# Swaps in a nanobody against a TFIIB-type zinc ribbon-containing protein

The target was a TFIIB-type zinc ribbon-containing protein.

Target sequence: MGNKKSGDDGELEVCKLVDCPNCGKELMLLPPNYPLYDIQCTGCSFRAQVKTNNSKPKTVVFGAGWQIMDKVLKSGFMVPSLFLNFKWEEKGVEKQEIRFYPFVPKKNLHKYKLSETARRANYWMFRYIGMDTLPYFEVYKK

Starting nanobody, numbered sequentially along the chain: DVQLQESGGGLVQAGGSLRLSCAASGSTGRLPNMGWWRQAPGKEREFVARIFFGDRTFLADSVKGRFTISIDSAENTLALQMNRLKPEDTAVYYCFAKLGRDYWGQGTQVTVSS

Every structure and binding outcome here came from computation, and none from experiment.

## Design 1: L to T at position 31

Swapping L to T at position 31, in CDR1, sent computed binding sharply down. L31 had only grazed target F137, yet with T31 the nanobody could not be placed reliably on the target. The leucine may have supported the loop in a way that a smaller, polar residue could not. The starting nanobody remained the template.

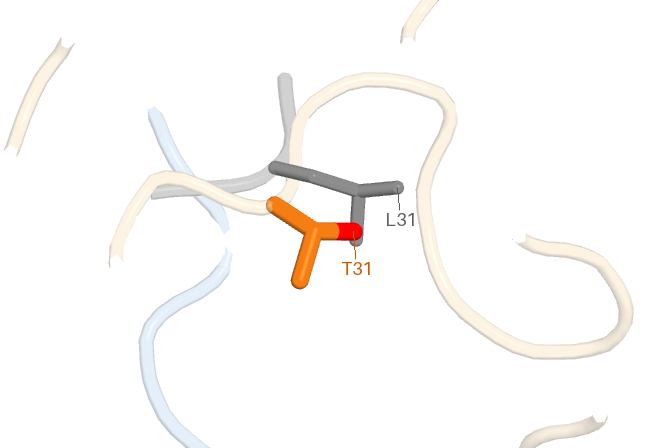
L to T at position 31, with no target residue near enough to draw; close-ups show the old side chain in gray, the new in orange and target residues in blue. Each close-up shows one of several predicted models, with close polar atoms joined by dashes; a bond that most other predictions lack is treated as absent in the text.

## Design 2: L to I at position 99

L to I at position 99, in CDR3, was expected to enhance affinity. L99 had rested against target E138, V139, Y140 and K141. I99 kept all but Y140, while binder R56 gained contact with target C23. Isoleucine's branching near the backbone may have suited this strand, though the contacts gave no clear reason. This design became the template.

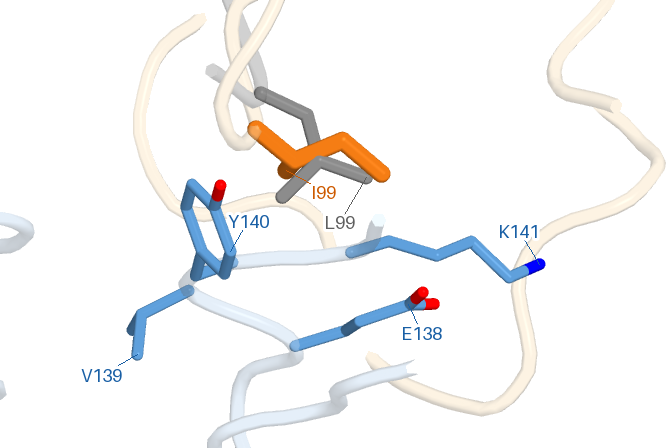
L to I at position 99, with target E138, V139, Y140 and K141.

## Design 3: R to M at position 30

With R to M at position 30, in CDR1, the design ranked better. Both residues formed backbone hydrogen bonds with target Y136 and E138 and lay against P135 and F137. M30 added packing on Y136, although binder R56 lost target C23. A flexible, uncharged side chain probably suited this proline and aromatic patch. M30 was carried forward.

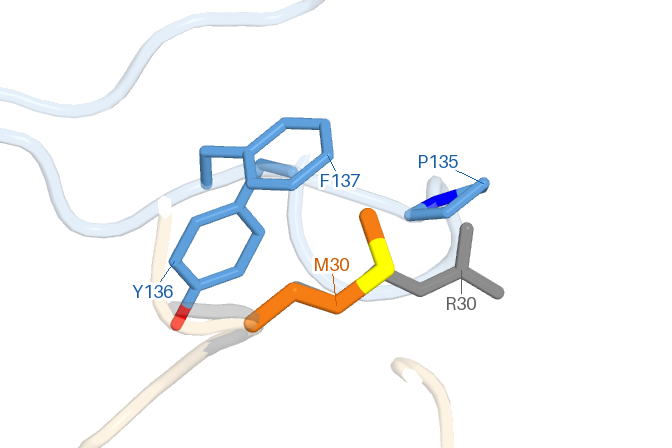
R to M at position 30, with target P135, Y136 and F137.

## Design 4: F to L at position 53

F to L at position 53, in CDR2, made the nanobody much less likely to bind, by the model. F53 had spanned target P21, F100, F137 and V139. L53 no longer reached V139, and binder F52 traded target C20 and P21 for C23. This hydrophobic patch seemed to need the broad aromatic ring, and the template kept F53.

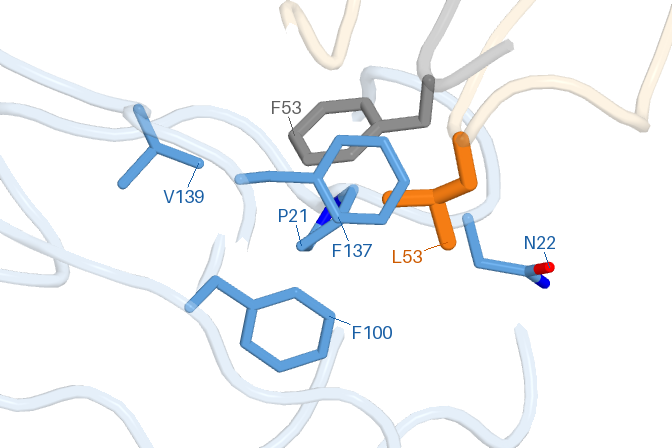
F to L at position 53, with target P21, N22, F100, F137 and V139.

## Design 5: S to R at position 27

The swap of S to R at position 27, in CDR1, ranked far worse. Either residue only brushed target E138, but the neighbors suffered: binder G26 lost its backbone hydrogen bond to target K141, and binder T28 stopped packing against target E97. The bulky arginine may have shifted the loop. It was dropped.

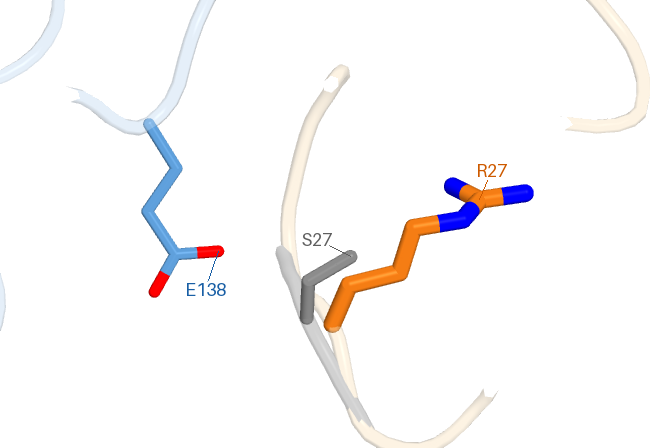
S to R at position 27, with target E138.

## Design 6: G to M at position 29 and F to Q at position 52

Combining G to M at position 29 with F to Q at position 52 drove computed binding far down. In the template, G29 in CDR1 lightly touched target Y136 and E138, and F52 in CDR2 covered target C20, P21 and G24. The variant gave no dependable complex. Crowding in CDR1 or lost hydrophobic packing could have been responsible, but the swaps were not separated. Neither was kept.

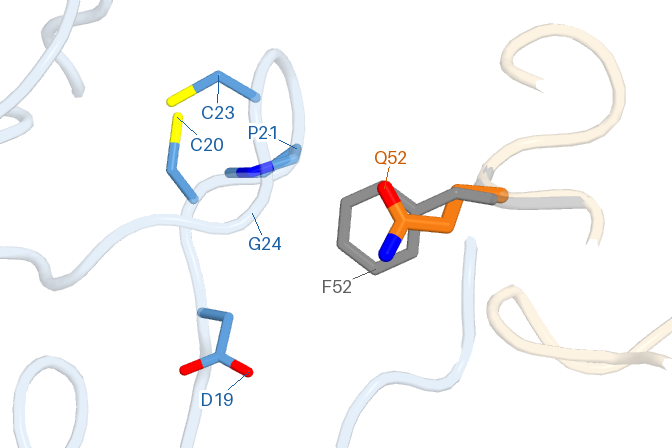
F to Q at position 52, laid onto the template's pose, with target D19, C20, P21, C23 and G24.

## Design 7: L to S at position 31

L to S at position 31 was expected to reduce affinity greatly. Leucine's marginal contact with target F137 gave way to a complex whose whole arrangement was uncertain. As with threonine, a small polar side chain may have left CDR1 poorly supported. The template was unchanged.

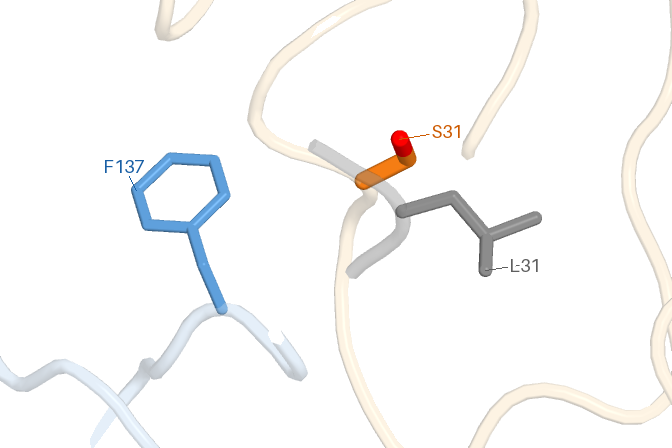
L to S at position 31, with target F137.

## Design 8: T to S at position 28 and F to M at position 58

T to S at position 28, together with F to M at position 58, raised computed binding. In CDR1, S28 kept threonine's hydrogen bonds to target E97 and E138 and its backbone bonds to Y136 and E138. It added a hydrogen bond to Y136 and packed there instead of on E97, perhaps because losing the methyl group let the hydroxyl reorient.

Position 58, in CDR2, had no lasting target contact before or after, and binder F52 lost its packing on target C20, P21 and G24. Neither swap could be credited alone, and both entered the template.

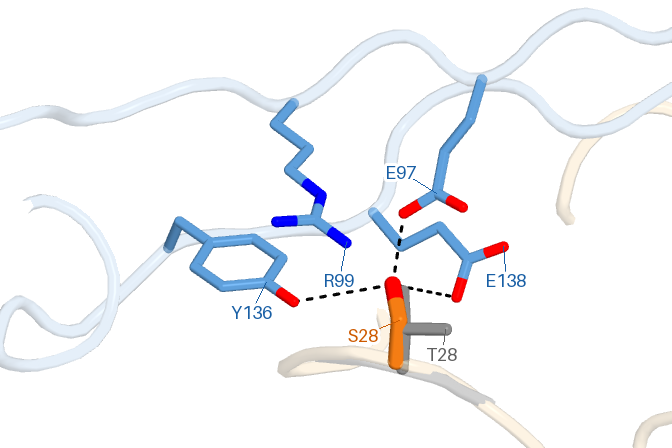
T to S at position 28, with target E97, R99, Y136 and E138.

## Design 9: L to I at position 31

After L to I at position 31, the nanobody was more likely to bind, by the model. I31 still only skimmed target F137, but binder S27 gained a hydrogen bond to target E138, and binder I99 gained packing on target Y140. Alongside the threonine and serine results, this suggested that hydrophobic bulk here helped indirectly by shaping CDR1. I31 was kept.

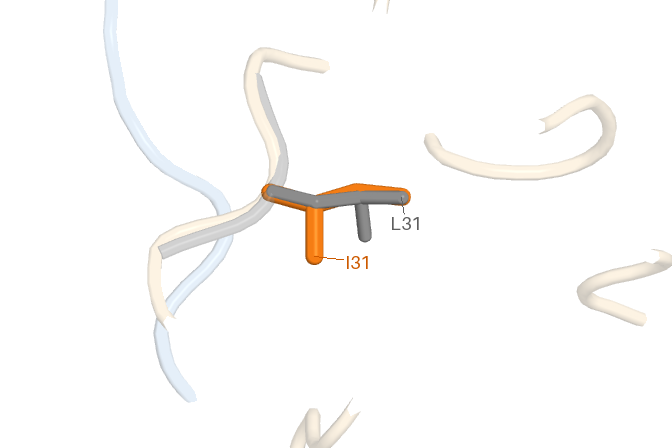
L to I at position 31, with no target residue near enough to draw.

## Design 10: G to K at position 54 and G to I at position 100

The design with G to K at position 54 and G to I at position 100 ranked far worse. G54 in CDR2 had grazed target F137, and G100 in CDR3 had skirted target V139, Y140 and K141. With both replaced, no trustworthy binding arrangement emerged. Either glycine may have provided clearance or backbone flexibility, and the template retained both.

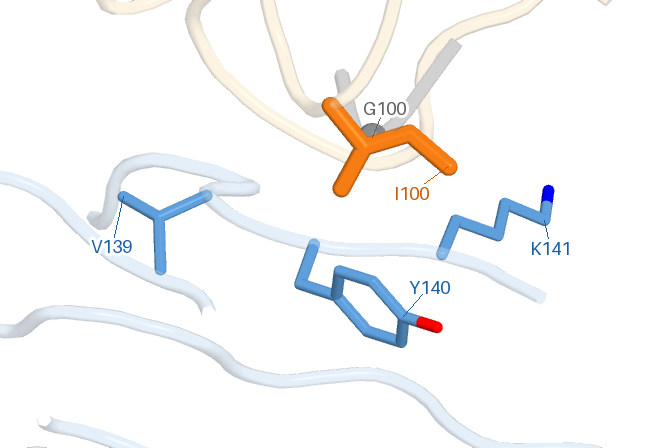
G to I at position 100, with target V139, Y140 and K141.

## Design 11: S to R at position 28

S to R at position 28 brought computed binding down. The backbone bonds to target Y136 and E138 survived, but serine's side-chain hydrogen bonds to E97, Y136 and E138 disappeared, as did its packing on Y136. R28 also put a positive charge near target R99, which probably repelled it despite the nearby glutamates. S28 stayed.

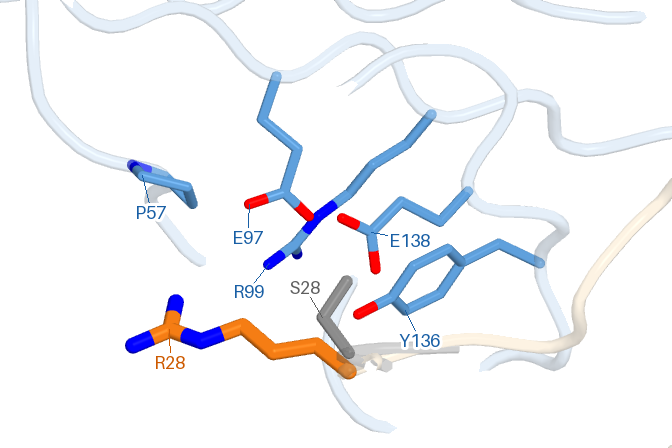
S to R at position 28, with target P57, E97, R99, Y136 and E138.

## Design 12: F to I at position 53 and R to F at position 56

Two CDR2 swaps, F to I at position 53 and R to F at position 56, were expected to reduce affinity substantially. I53 gained a backbone hydrogen bond with target P21 but, like leucine, missed V139. F56 still lay against target C23 but lacked arginine's hydrogen bond to the N22 backbone. Binder F52 gained target C23 and G24, while binder P32 lost target E138. Either swap could have caused the drop, and both were discarded.

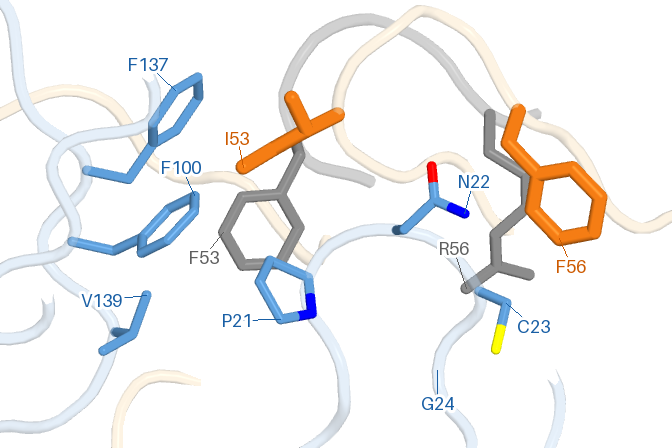
F to I at position 53 and R to F at position 56, with target P21, N22, C23, G24, F100, F137 and V139.

## Design 13: G to N at position 26

G to N at position 26, in CDR1, ranked worse. Glycine's backbone hydrogen bond to target K141 faded to a light touch, and binder S28 lost a hydrogen bond to target Y136. Glycine may have allowed a backbone shape that served both bonds. The template kept G26.

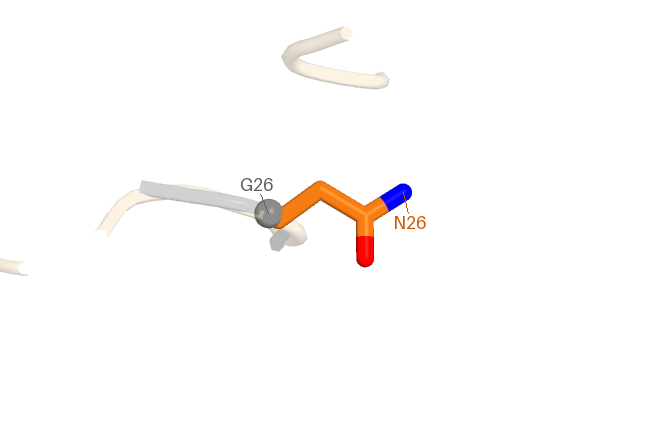
G to N at position 26, with no target residue near enough to draw.

## Design 14: G to M at position 54

With G to M at position 54, binding became less likely, by the model. M54 packed against target F137, which glycine had hardly reached, and binder F52 gained target G24. These added contacts did not explain the decline, though strain in the CDR2 turn was a possibility. The swap was set aside.

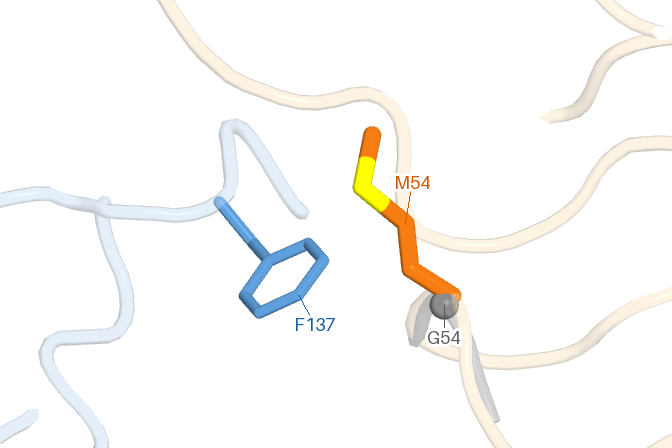
G to M at position 54, with target F137.

## Design 15: M to R at position 30 and I to L at position 99

M to R at position 30 and I to L at position 99 restored two starting residues, and computed binding went down. R30 kept the backbone bonds but lost packing on target Y136, while L99 contacted target V139 in place of Y140. This agreed with the earlier single swaps, although each reversal's share was unknown. M30 and I99 stayed.

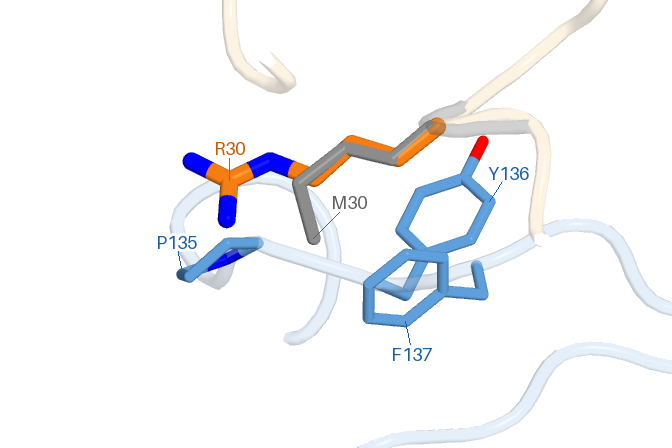
M to R at position 30, with target P135, Y136 and F137.

## Design 16: G to F at position 29

G to F at position 29 left the nanobody far less likely to bind, by the model. G29 had made only glancing contact with target Y136 and E138, and the F29 variant had no reliable placement. As in design 6, a large side chain here may have distorted the stretch of CDR1 that bonded to the target backbone. G29 was retained.

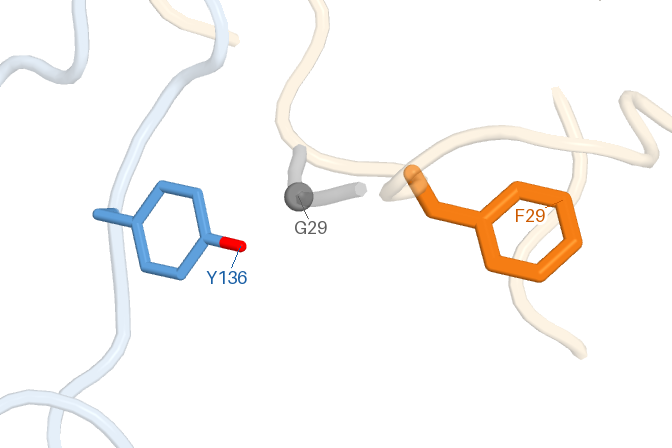
G to F at position 29, laid onto the template's pose, with target Y136.

## Design 17: G to E at position 26

G to E at position 26 was expected to reduce affinity. The backbone hydrogen bond to target K141 was lost, and E26 scarcely touched that lysine despite its opposite charge. As with asparagine, glycine's backbone geometry seemed to matter more than an added polar group. The swap was not kept.

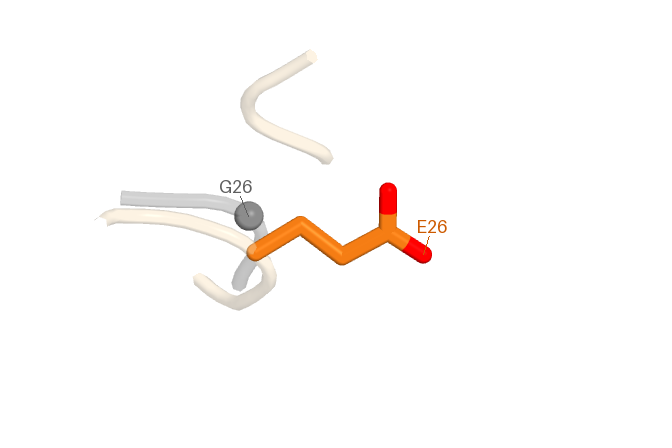
G to E at position 26, with no target residue near enough to draw.

## The final design

Design 9 was the best overall and ranked far better than the start, with a confidently predicted interface. It carried T to S at position 28, R to M at position 30, L to I at position 31, F to M at position 58 and L to I at position 99.

Final sequence: DVQLQESGGGLVQAGGSLRLSCAASGSSGMIPNMGWWRQAPGKEREFVARIFFGDRTMLADSVKGRFTISIDSAENTLALQMNRLKPEDTAVYYCFAKIGRDYWGQGTQVTVSS

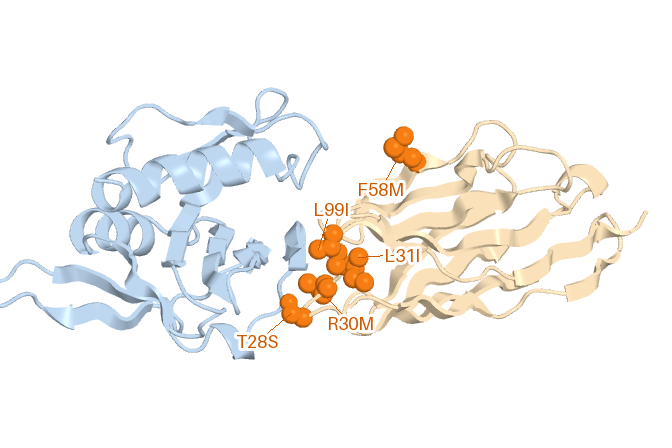
The final complex, with the target in pale blue, the nanobody in pale orange and side chains that differ from the start as orange spheres.

## What the predictions favored

The predictions favored a binder that followed the target from P135 to K141. CDR1 supplied most of the hydrogen bonds: G26 to target K141, S27 to E138, S28 to E97, Y136 and E138, and the M30 backbone to Y136 and E138. Small hydroxyl side chains suited positions 27 and 28.

Hydrophobic packing surrounded these bonds. Binder M30 covered target P135 to F137, binder P32 met target F137 to V139, and binder I99 lay along target E138, Y140 and K141. The aromatic ring of binder F53 bridged target P21, F100, F137 and V139, while binder R56 held the target loop at N22 and C23. Position 31 did best with isoleucine despite little direct contact.

The predictions argued against arginine at 27 or 28, small polar residues at 31, and leucine in place of the ring at 53. They also favored keeping the glycines at 26, 29 and 54, and possibly at 100, which was only changed alongside another swap.